# Shaping an Antibody Fv for a Greasy Surface with a Basic Edge

The chemical problem here is a mixed surface. Greasy and aromatic side chains spread across neighboring strands and beside a helix, while lysines and an arginine sit among them. A binder must cover the greasy part with well-fitting apolar groups, yet still offer partners to the positive charges and exposed backbone.

The target is a GH36 C-terminal domain-containing protein from Lactiplantibacillus; the GH36 family is best known for enzymes that cut sugar linkages. The binder is an antibody Fv. Every structure here is computed, and every outcome is judged from how good the interface looks in a predicted structure, not from a laboratory measurement.

Target sequence: MIKYQQLKSTFIKAHFYRLPTTRHVVAWLLVTADKKQAICCYLNGLNSAVKTQHPLPLHYLDAELTYSDSSGNSYTGHQLNTMGIPLKPTNADFTSQLIYLRQS

Starting design: VH: EVQLVQSGAEVKKPGESLKISCKASGYTFDILFIGWVRQMPGKGLEWMGIIFYPIDLPRYSPSFQGQVTISADKSISTAYLQWSSLKASDTAMYYCARLDLYSGSLDYWGQGTLVTVSS VL: DIQMTQSPSSLSASVGDRVTITCQASQDINDYLNWYQQKPGKAPKLLIYDADDLATGVPSRFSGSGSGTDFTLTISSLQPEDIATYYCQQSDYGNRITFGQGTKVEIK

Structure prediction before any mutation:
């Protein structure tokens, strides 16, 4: 588990972006100035009737870098910006989720 | 349901420090953002800044950068607004509010903390 | 920063009147505009989000419209409990939120 204060210093000059949202997903992206690290936070809205969730395009990452999540999955920045990151399904409306990404 | 409860009114002198609080309670949403709004006597609402709760990371409106400190203690669901040296011009009502990710609106507001700074 | 200009600054109207308040953004903010009601001595309350969506529990006499730079809040039939100051707020950026200067509504 990454300690809270270690992330604060990393993100001290991060840019906050409101991502384009769907009816069922709202999201924000925090990106470090060098684009080497990001936190995506998202909230599922009124989605109990939606069978599948589309990946969430992040838009603001460095397309030339490779990123890893905390589970060890790898993505190119181009993939994350255009095709998006897979979202975890949840039954709980208004529950926020965090995805921490770092250059791998 | 979210409830935001702010600390009580304060009467201070110029040059004194102050830290006021905003505690989230009731229904437990994961709170991601808490904002602070100033309202000077007889005036409108002014955005001061926001805290990204999970990592205690503030962002300030340009008018308030360097003038206040916004912080959070996630372990007790509390956000803070702090001055190191109060001025008479800091006399105002201060509100905290939750930023709703879904609408980008301030959907739950604290009751306000009146801060009076006078000689 | 995005400037939000409300018009009028204040108004007086009779119970039952249709009341219209406008808000103009200094640049295109799509429909990322919210309206708040603040009664004397109380914290603001969210009325409308995303230009035209009513917040939970808000009476249907309130409506919002607009997109881009020009937005309107309408009270179709003013009631005594609607005496308040109304604020618009753009929500496009987390650390760049701004409010309009407010519109005070009174009963004649």
């Amino acid at each position: 588990m990454i300690k809270y204060q270690q992330l604060k210093s990393t993100f001290i000059k991060a840019h906050f972006y409101r991502l384009p949202t769907t009816r069922h997903v709202v999201a924000w992206l925090l990106v470090t100035a060098d684009k080497k690290q990001a936190i995506c936070c998202y909230l599922n809205g009124l989605n109990s009737a939606v069978k599948t969730q589309h990946p969430l395009p992040l838009h603001y990452l460095d397309a030339e870098l490779t990123y890893s999540d905390s589970s060890g999955n790898s993505y190119t920045g181009h993939q994350l910006n255009t095709m998006g990151i897979p979202l975890k399904p949840t039954n709980a409306d208004f529950t926020s989720q965090l995805i921490y990404l770092r250059q791998s | 349901e979210v409830q935001l409860v702010q600390s009580g009114a304060e009467v201070k002198k110029p040059g004194e420090s102050l830290k006021i609080s905003c505690k989230a309670s009731g229904y437990t949403f994961d709170i991601l953002f808490i904002g602070w709004v100033r309202q000077m006597p007889g005036k409108g609402l002014e955005w001061m800044g926001i805290i990204f709760y999970p990592i205690d990371l503030p962002r300030y409106s340009p008018s308030f950068q360097g003038q206040v400190t916004i912080s959070a203690d996630k372990s007790i669901s509390t956000a803070y607004l702090q001055w190191s040296s109060l001025k008479a011009s800091d006399t105002a009502m201060y509100y905290c509010a939750r930023l709703d990710l879904y609408s980008g609106s301030l959907d739950y507001w604290g009751q306000g903390t009146l801060v009076t700074v006078s000689s | 920063d995005i400037q939000m200009t409300q018009s009028p600054s204040s108004l007086s109207a009779s119970v039952g009147d249709r009341v219209t308040i406008t808000c103009q953004a200094s640049q295109d903010i799509n429909d990322y505009l919210n309206w708040y009601q603040q009664k004397p001595g109380k914290a603001p309350k969210l009325l409308i989000y995303d230009a035209d969506d009513l917040a939970t529990g808000v009476p249907s006499r309130f409506s919002g419209s607009g997109s881009g730079t020009d937005f309107t809040l309408t009270i179709s039939s003013l009631q005594p409990e609607d005496i308040a100051t109304y604020y618009c707020q753009q929500s496009d950026y987390g650390n760049r939120i701004t409010f309009g200067q407010g519109t005070k509504v009174e009963i004649k």

Numbering runs sequentially along each chain shown. In the starting model, heavy-chain Phe33, Phe52, Leu57, Leu99 and Leu101 cover a greasy area that includes target Phe16, Trp28, Leu30 and Cys41. Heavy-chain Ile55 lies against target Tyr4, Leu7 and Phe11. Heavy-chain Asp56 pairs with target Lys8, and the side chain of heavy-chain Arg59 hydrogen-bonds to the target backbone at Phe11, Ile12 and Ala14.

## 1. Heavy-chain Phe29 and Asp56, light-chain Tyr32

The first round combines three mutations: heavy-chain phenylalanine 29 to tryptophan, heavy-chain aspartate 56 to tryptophan, and light-chain tyrosine 32 to isoleucine. Phe29 has no lasting contact with the target, and Tyr32 only grazes target Arg18. Asp56 does more, with a salt bridge and a backbone hydrogen bond to target Lys8.

The variant ranks worse, so the starting design remains the best design so far. Its modelled pose is too uncertain to read new contacts. A likely factor is that tryptophan 56 cannot supply the negative charge that faced Lys8, but the round does not separate the three mutations.

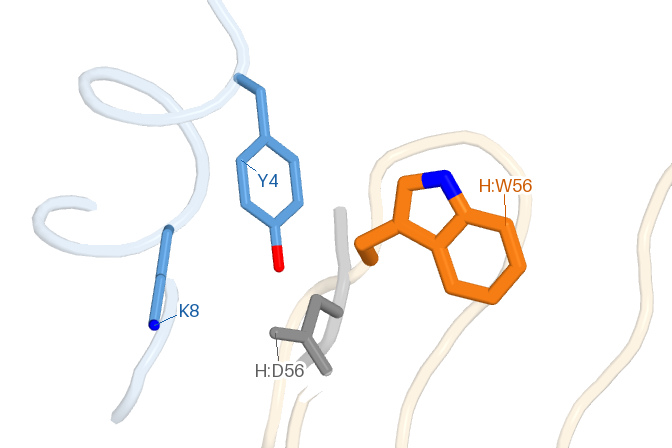
Heavy-chain aspartate 56 to tryptophan near target Tyr4 and Lys8, with the old side chain in gray, the new one in orange and the target's residues in blue. In every panel, a dashed line is a polar contact in that particular model; only those that persist from model to model count as bonds in the text.

## 2. Heavy-chain Ile55 and Leu101

Two heavy-chain mutations come next: isoleucine 55 to phenylalanine and leucine 101 to tyrosine. Ile55 nestles against target Tyr4, Leu7 and Phe11, while Leu101 covers target Trp28 and Leu43.

This pair is predicted to destabilize the complex strongly, and the starting design stays in place. No reliable pose shows where the new rings go. Both replacements are bulkier, so crowding is a reasonable suspicion, though either one could be responsible.

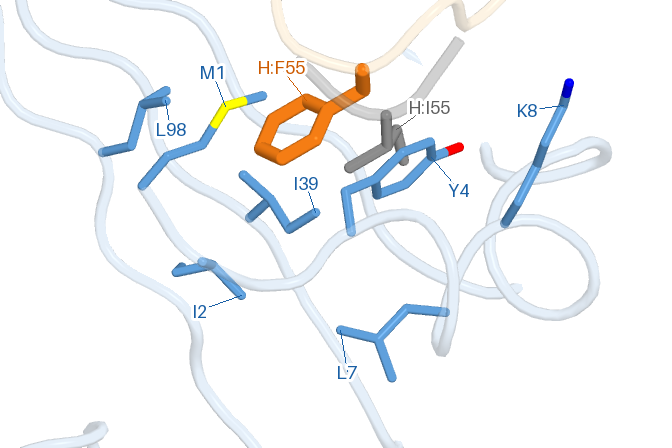
Heavy-chain isoleucine 55 to phenylalanine, with target Tyr4, Leu7, Lys8, Ile39 and Leu98 among the residues drawn.

## 3. Heavy-chain Phe29, Leu101 and Tyr102

This round changes heavy-chain phenylalanine 29 to tyrosine, leucine 101 to proline, and tyrosine 102 to glutamate. Phe29 still lacks a lasting contact, Leu101 covers target Trp28 and Leu43, and Tyr102 rests on target Val26.

The trio ranks better and becomes the best design so far. Tyr29 now reaches target Leu43 and Phe94, while Pro101 and Glu102 keep the contacts of the residues they replace. Elsewhere, light-chain Asp50 forms a salt bridge with target Arg18, although heavy-chain Phe52 and Ile55 lose some greasy contacts. The added aromatic contact at position 29 may help, but the gain belongs to the trio.

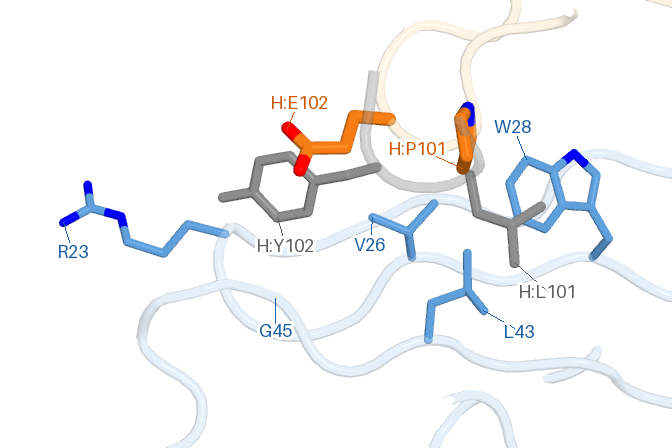
Heavy-chain leucine 101 to proline and tyrosine 102 to glutamate, near target Arg23, Val26, Trp28, Leu43 and Gly45.

## 4. Heavy-chain Phe33 and Ile55, light-chain Asp50

Now heavy-chain phenylalanine 33 becomes leucine, heavy-chain isoleucine 55 becomes valine, and light-chain aspartate 50 becomes isoleucine. Phe33 touches target Phe16 and Trp28, Ile55 touches target Tyr4, and Asp50 holds its salt bridge to target Arg18.

By the model, this variant is far less likely to bind, and the design from round 3 is kept. The new pose is not trustworthy enough to interpret. Isoleucine carries no charge, so losing the partner for Arg18 is one probable cost among three changes.

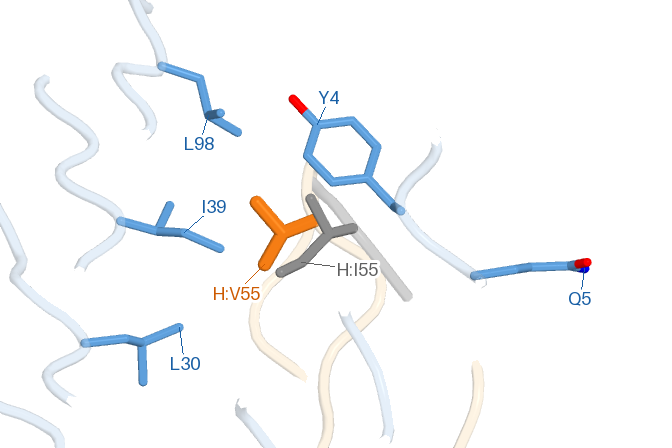
Heavy-chain isoleucine 55 to valine, with target Tyr4, Gln5, Leu30, Ile39 and Leu98.

## 5. Heavy-chain Phe52, Ile55 and Pro58

Three neighboring heavy-chain mutations are tried: phenylalanine 52 to tyrosine, isoleucine 55 to valine, and proline 58 to glycine. Phe52 covers target Leu30 and Cys41, Ile55 meets target Tyr4, and Pro58 makes only fleeting contact with target Lys8 and Ile12.

The result ranks far worse, leaving the best design so far unchanged. Its contacts cannot be read with confidence. Tyrosine would bring a polar hydroxyl to a greasy area, which may be unfavorable, but the other two mutations could also contribute.

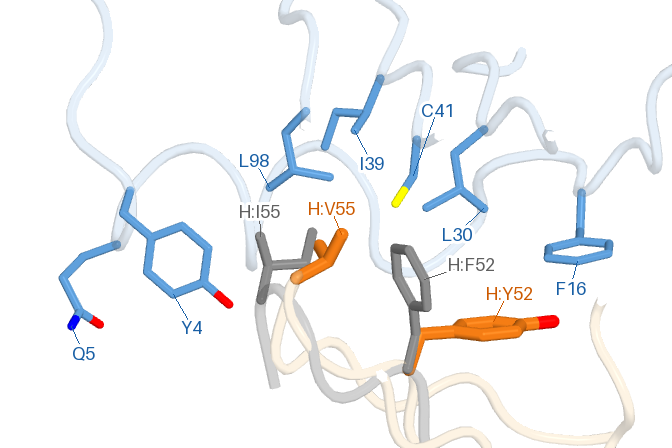
Heavy-chain phenylalanine 52 to tyrosine and isoleucine 55 to valine, with target Tyr4, Phe16, Leu30, Ile39 and Cys41 among the residues drawn.

## 6. Light-chain Tyr32 and Asn95

Attention moves to the light chain, where tyrosine 32 becomes phenylalanine and asparagine 95 becomes valine. Tyr32 lies against target Arg18; Asn95 makes slight contact with target Phe16.

The double mutant is predicted to stabilize the complex and becomes the best design so far. Phe32 loses its lasting contact, but Val95 settles against Phe16. Heavy-chain Leu57 and Arg59 also gain contact with Phe16, while light-chain Gly94 gives up a backbone hydrogen bond to it. Apolar valine probably suits this aromatic neighbor better than polar asparagine, though the two mutations are not tested apart.

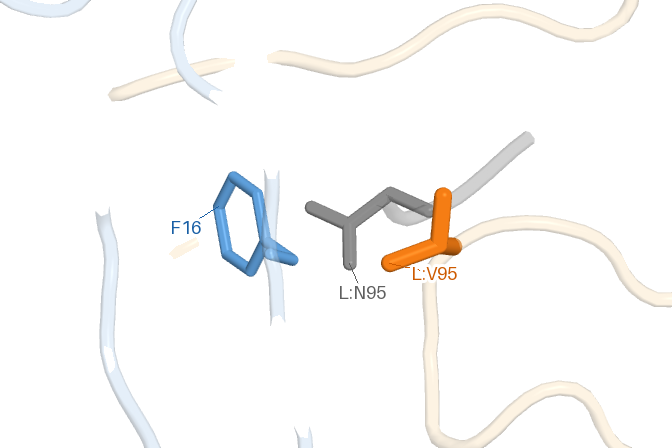
Light-chain asparagine 95 to valine beside target Phe16.

## 7. Heavy-chain Leu32, Ile55 and Arg59

Here heavy-chain leucine 32 changes to phenylalanine, isoleucine 55 to valine, and arginine 59 to lysine. Leu32 touches target Cys41, and Ile55 touches target Tyr4, Phe11 and Ile39. Arg59 hydrogen-bonds through its side chain to the backbone of target Phe11, Ile12 and Ala14, and also lies against Lys13 and Phe16.

A large predicted loss follows, and the round 6 design carries on. No dependable pose is available. Lysine keeps the positive charge but has fewer hydrogen-bonding groups than arginine, a plausible handicap here. The blame remains shared.

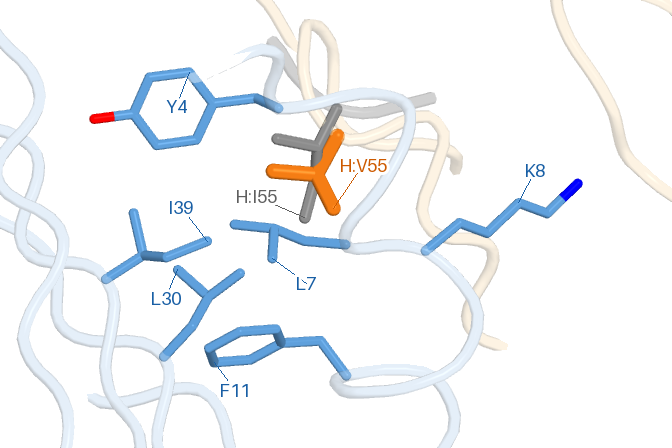
Heavy-chain isoleucine 55 to valine, with target Tyr4, Leu7, Lys8, Phe11, Leu30 and Ile39.

## 8. Light-chain Tyr93

A single mutation turns light-chain tyrosine 93 into serine. The tyrosine lies against target Arg18.

The model ranks the variant higher, making it the best design so far. Ser93 itself has no lasting contact, but light-chain Ser91 now makes a backbone hydrogen bond to Arg18, and heavy-chain Pro101 makes one to target Trp28. Heavy-chain Tyr29 also regains target Leu43. A smaller side chain may leave room for these closer approaches; since nothing else changes, the predicted gain does belong to this mutation.

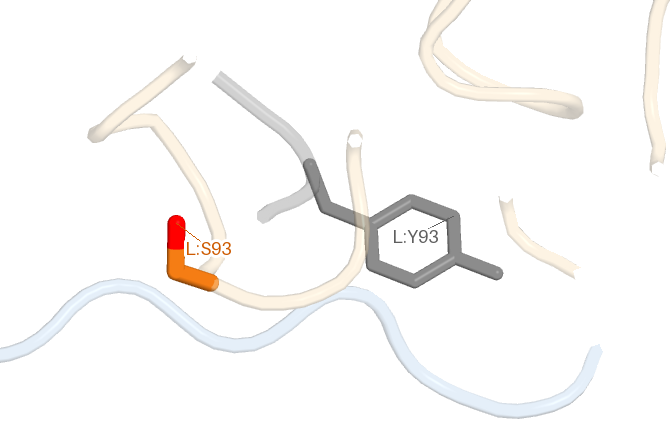
Light-chain tyrosine 93 to serine, with the old binder laid onto the new pose and no target residue close enough to be drawn.

## 9. Heavy-chain Leu99

Another single mutation replaces heavy-chain leucine 99 with histidine. In the current model, the leucine only brushes target Trp28.

Despite that light contact, the mutation is predicted to destabilize the complex strongly, so the round 8 design stays. His99 brushes Trp28 much as before. The backbone hydrogen bonds from heavy-chain Pro101 to Trp28 and from light-chain Ser91 to target Arg18 disappear. Histidine's greater polarity may suit this greasy area poorly, but the direct contact does not explain so large a drop.

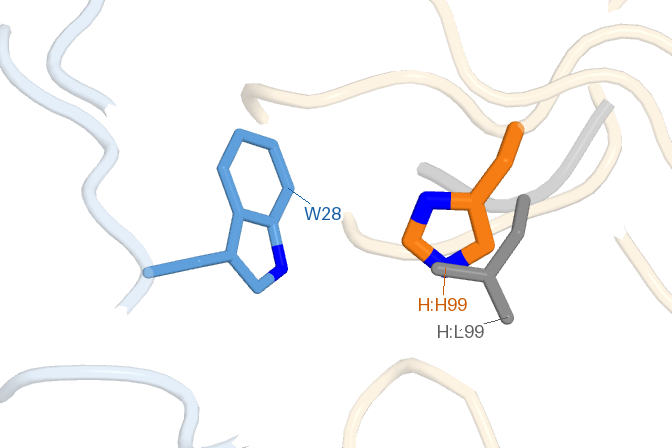
Heavy-chain leucine 99 to histidine beside target Trp28.

## 10. Heavy-chain Tyr29 and Phe52, light-chain Phe32

This round joins heavy-chain tyrosine 29 to tryptophan, heavy-chain phenylalanine 52 to leucine, and light-chain phenylalanine 32 to tryptophan. Tyr29 touches target Leu43 and Phe94; Phe52 covers target Phe16, Leu30 and Cys41; light-chain Phe32 lies against target Arg18.

The combination ranks far worse, and the best design so far is unchanged. With no reliable pose, the new contacts stay unknown. Leucine 52 lacks the aromatic ring that faced Phe16, which may matter, but this round alone cannot single it out.

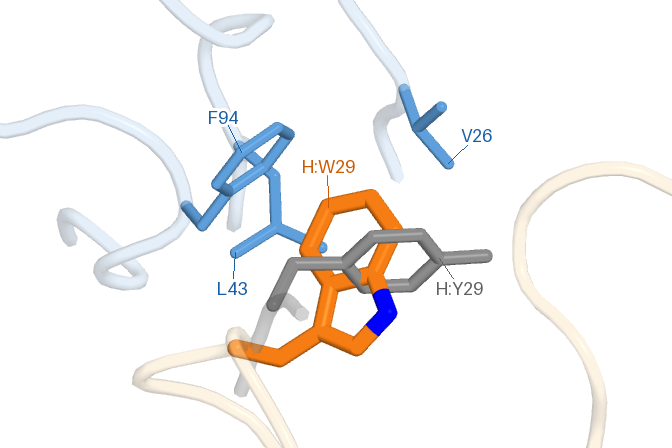
Heavy-chain tyrosine 29 to tryptophan, laid onto the earlier design's pose, with target Val26, Leu43 and Phe94.

## 11. Heavy-chain Phe52 alone

Heavy-chain phenylalanine 52 to leucine returns, this time by itself. The phenylalanine still covers target Phe16, Leu30 and Cys41.

Again the variant is far less likely to bind, by the model, and the round 8 design is retained. The pose is too uncertain to show what leucine touches. This test does isolate the position: the mutation is enough for a large predicted loss. Leucine is greasy too, so the missing aromatic ring is a likely reason.

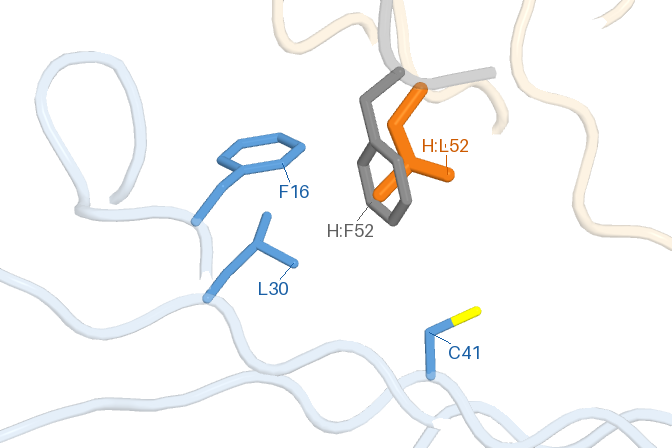
Heavy-chain phenylalanine 52 to leucine, with target Phe16, Leu30 and Cys41.

## 12. Heavy-chain Phe52 and Leu57

Two heavy-chain mutations are paired: phenylalanine 52 to methionine and leucine 57 to phenylalanine. Phe52 covers target Phe16, Leu30 and Cys41, while Leu57 sits against target Phe11, Ile12 and Phe16.

The pair ranks much lower, and the best design so far does not change. No contacts can be assigned reliably. Methionine, like leucine, is apolar but lacks an aromatic ring, a shortfall that fits the previous round. What phenylalanine 57 contributes remains unclear.

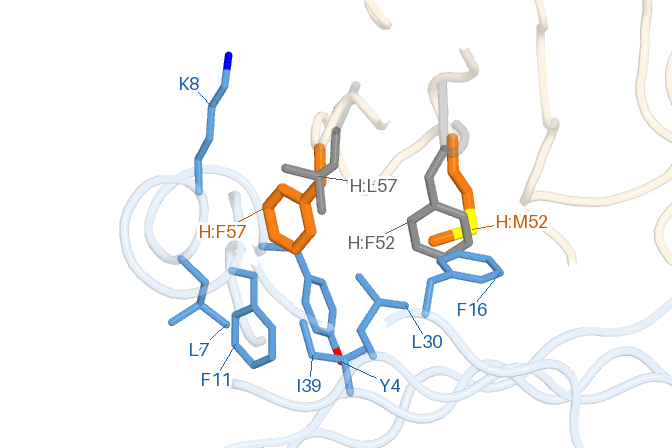
Heavy-chain phenylalanine 52 to methionine and leucine 57 to phenylalanine, with target Phe11, Phe16, Leu30 and Ile39 among the residues drawn.

## 13. Heavy-chain Leu57 alone

Heavy-chain leucine 57 now changes to methionine on its own. The leucine contacts target Phe11, Ile12 and Phe16.

The complex is predicted to be strongly destabilized, so the round 8 design persists. Met57 keeps Phe11 and Ile12 and adds target Lys8, but loses Phe16. The backbone hydrogen bonds from heavy-chain Pro101 and light-chain Ser91 vanish too. Methionine's longer, more flexible side chain may fill this spot less well, though the contacts only partly account for the size of the loss.

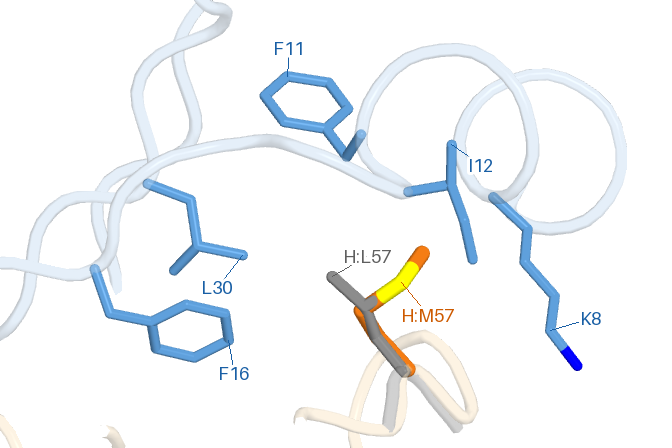
Heavy-chain leucine 57 to methionine, with target Lys8, Phe11, Ile12, Phe16 and Leu30.

## 14. Heavy-chain Tyr53, light-chain Ala51 and Ser93

Three mutations away from lasting target contacts are combined: heavy-chain tyrosine 53 to arginine, light-chain alanine 51 to aspartate, and light-chain serine 93 to glycine.

Together they rank better and form the best design so far. Arg53 and Asp51 still make no lasting contact, but Gly93 forms a backbone-to-backbone hydrogen bond with target Arg18. Heavy-chain Glu102 gains a backbone hydrogen bond to Arg18 and touches target Thr21, while light-chain Ser91 loses its hydrogen bond. Glycine's lack of a side chain may ease the approach at position 93, but the three contributions cannot be separated.

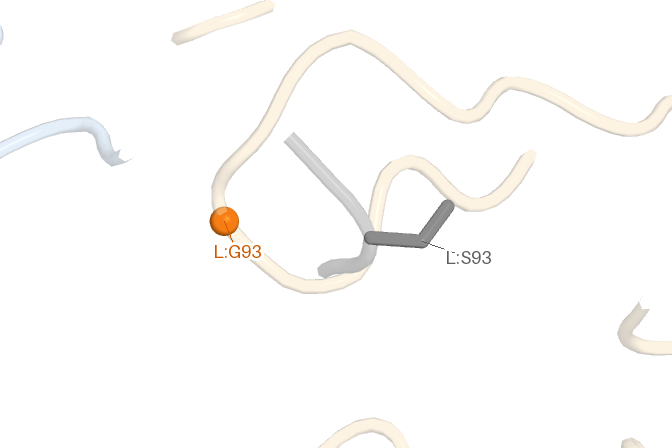
Light-chain serine 93 to glycine, with the old binder laid onto the new pose and no target residue close enough to be drawn.

## 15. Heavy-chain Tyr29, Ile31 and Leu99

The next trio is heavy-chain tyrosine 29 to serine, isoleucine 31 to aspartate, and leucine 99 to histidine. Tyr29 contacts target Gly45, Leu46 and Phe94, and its side chain hydrogen-bonds to the backbone of Leu46. Ile31 has no lasting contact; Leu99 rests on target Trp28.

The trio ranks far worse, and the round 14 design is kept. Ser29 and Asp31 find no lasting contacts, while His99 remains against Trp28. Heavy-chain Thr28 and Asp30 also lose their links to Phe94. Serine is probably too small to replace tyrosine's contacts, but histidine 99 was already harmful alone in round 9.

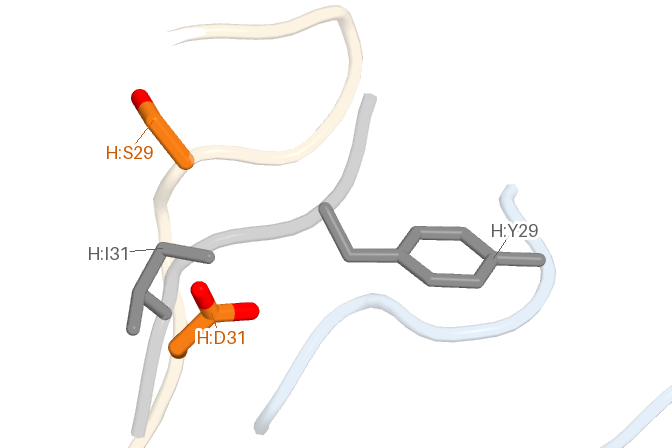
Heavy-chain tyrosine 29 to serine and isoleucine 31 to aspartate, with the old binder laid onto the new pose and no target residue close enough to be drawn.

## 16. Light-chain Asp50

Light-chain aspartate 50 becomes glutamate, a single mutation that preserves the negative charge. The aspartate forms a salt bridge with target Arg18.

Even so, the variant is predicted to be a far weaker binder, and the best design so far stands. Glu50 merely skims Arg18, and the salt bridge is gone. Heavy-chain Thr28 and Asp30 lose contacts with target Phe94 as well. The longer side chain may place its charge less favorably, suggesting that charge alone does not satisfy this position.

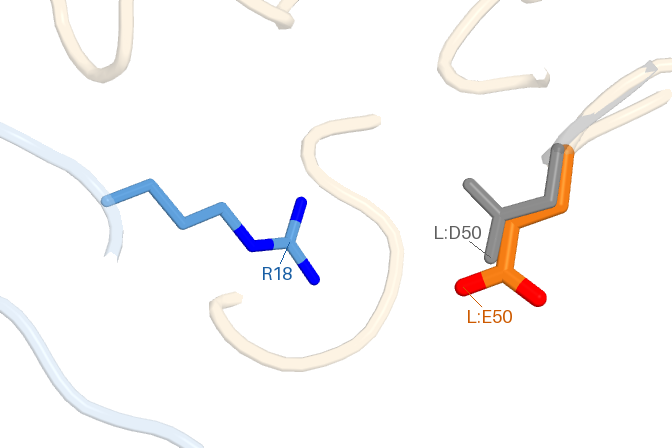
Light-chain aspartate 50 to glutamate near target Arg18, with the old binder laid onto the new pose.

## 17. Heavy-chain Pro54 and Leu57, light-chain Val95

This round combines heavy-chain proline 54 to glutamate, heavy-chain leucine 57 to arginine, and light-chain valine 95 to alanine. Pro54 touches target Leu98, Leu57 touches target Phe11, Ile12 and Phe16, and Val95 touches target Phe16 and Trp28.

The model ranks it far lower, so the round 14 design is not replaced. The new contacts cannot be read reliably. Placing charged side chains where proline and leucine met greasy residues is a likely problem, although the smaller alanine may add to it.

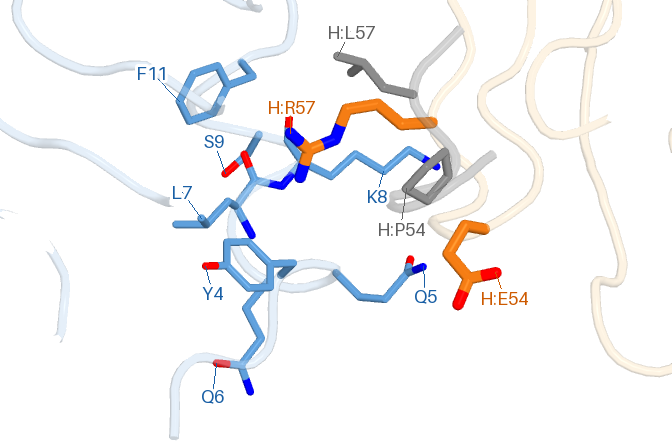
Heavy-chain proline 54 to glutamate and leucine 57 to arginine, laid onto the earlier design's pose, with target Tyr4, Lys8 and Phe11 among the residues drawn.

## The overall best design

The design from round 14 finishes as the overall best and ranks far better than the starting design, by the model. Whether it really binds is unknown.

Final design: VH: EVQLVQSGAEVKKPGESLKISCKASGYTYDILFIGWVRQMPGKGLEWMGIIFRPIDLPRYSPSFQGQVTISADKSISTAYLQWSSLKASDTAMYYCARLDPESGSLDYWGQGTLVTVSS VL: DIQMTQSPSSLSASVGDRVTITCQASQDINDFLNWYQQKPGKAPKLLIYDDDDLATGVPSRFSGSGSGTDFTLTISSLQPEDIATYYCQQSDGGVRITFGQGTKVEIK

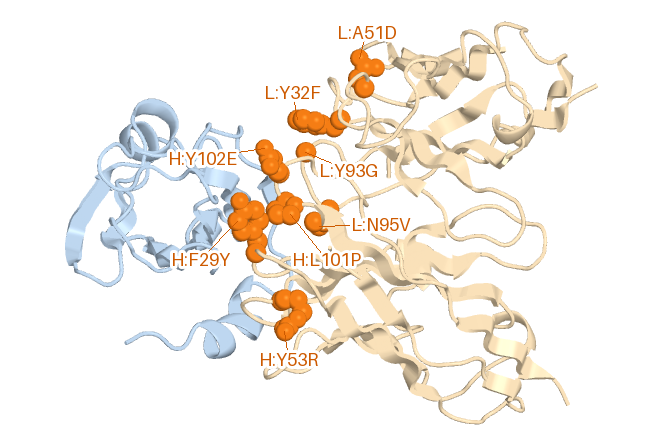
The whole final complex, with the target in pale blue, the binder in pale orange and the side chains that differ from the start as orange spheres.

## What this target wants from a binder

The predictions favor a tightly matched greasy center. Heavy-chain position 52 calls for phenylalanine against target Phe16, Leu30 and Cys41: leucine fails alone, and methionine and tyrosine fail in combinations. Position 57 favors leucine; methionine fails alone, while phenylalanine and arginine appear only in losing combinations. Position 99 favors leucine over histidine. Heavy-chain Ile55 and Phe33 also look worth keeping, but their replacements were never tested alone.

Around that center, polar groups need suitable partners. Light-chain Asp50 suits target Arg18, whereas even glutamate is predicted to be costly. Heavy-chain Arg59 serves the exposed target backbone, and Asp56 offers a partner to Lys8, though the evidence from mutations at both positions is mixed with other changes. Heavy-chain tyrosine 29 offers an aromatic surface and a hydrogen bond near target Leu46 and Phe94; its tryptophan and serine replacements lose only in company.

On the light chain, a small residue at position 93 is favored: serine improves on tyrosine alone, and glycine appears in a further improved trio. Valine at position 95 suits target Phe16 and Trp28, again with support only from combined mutations. The main things to avoid are polar or charged groups in the greasy center, and the assumption that a chemically similar side chain will fit equally well.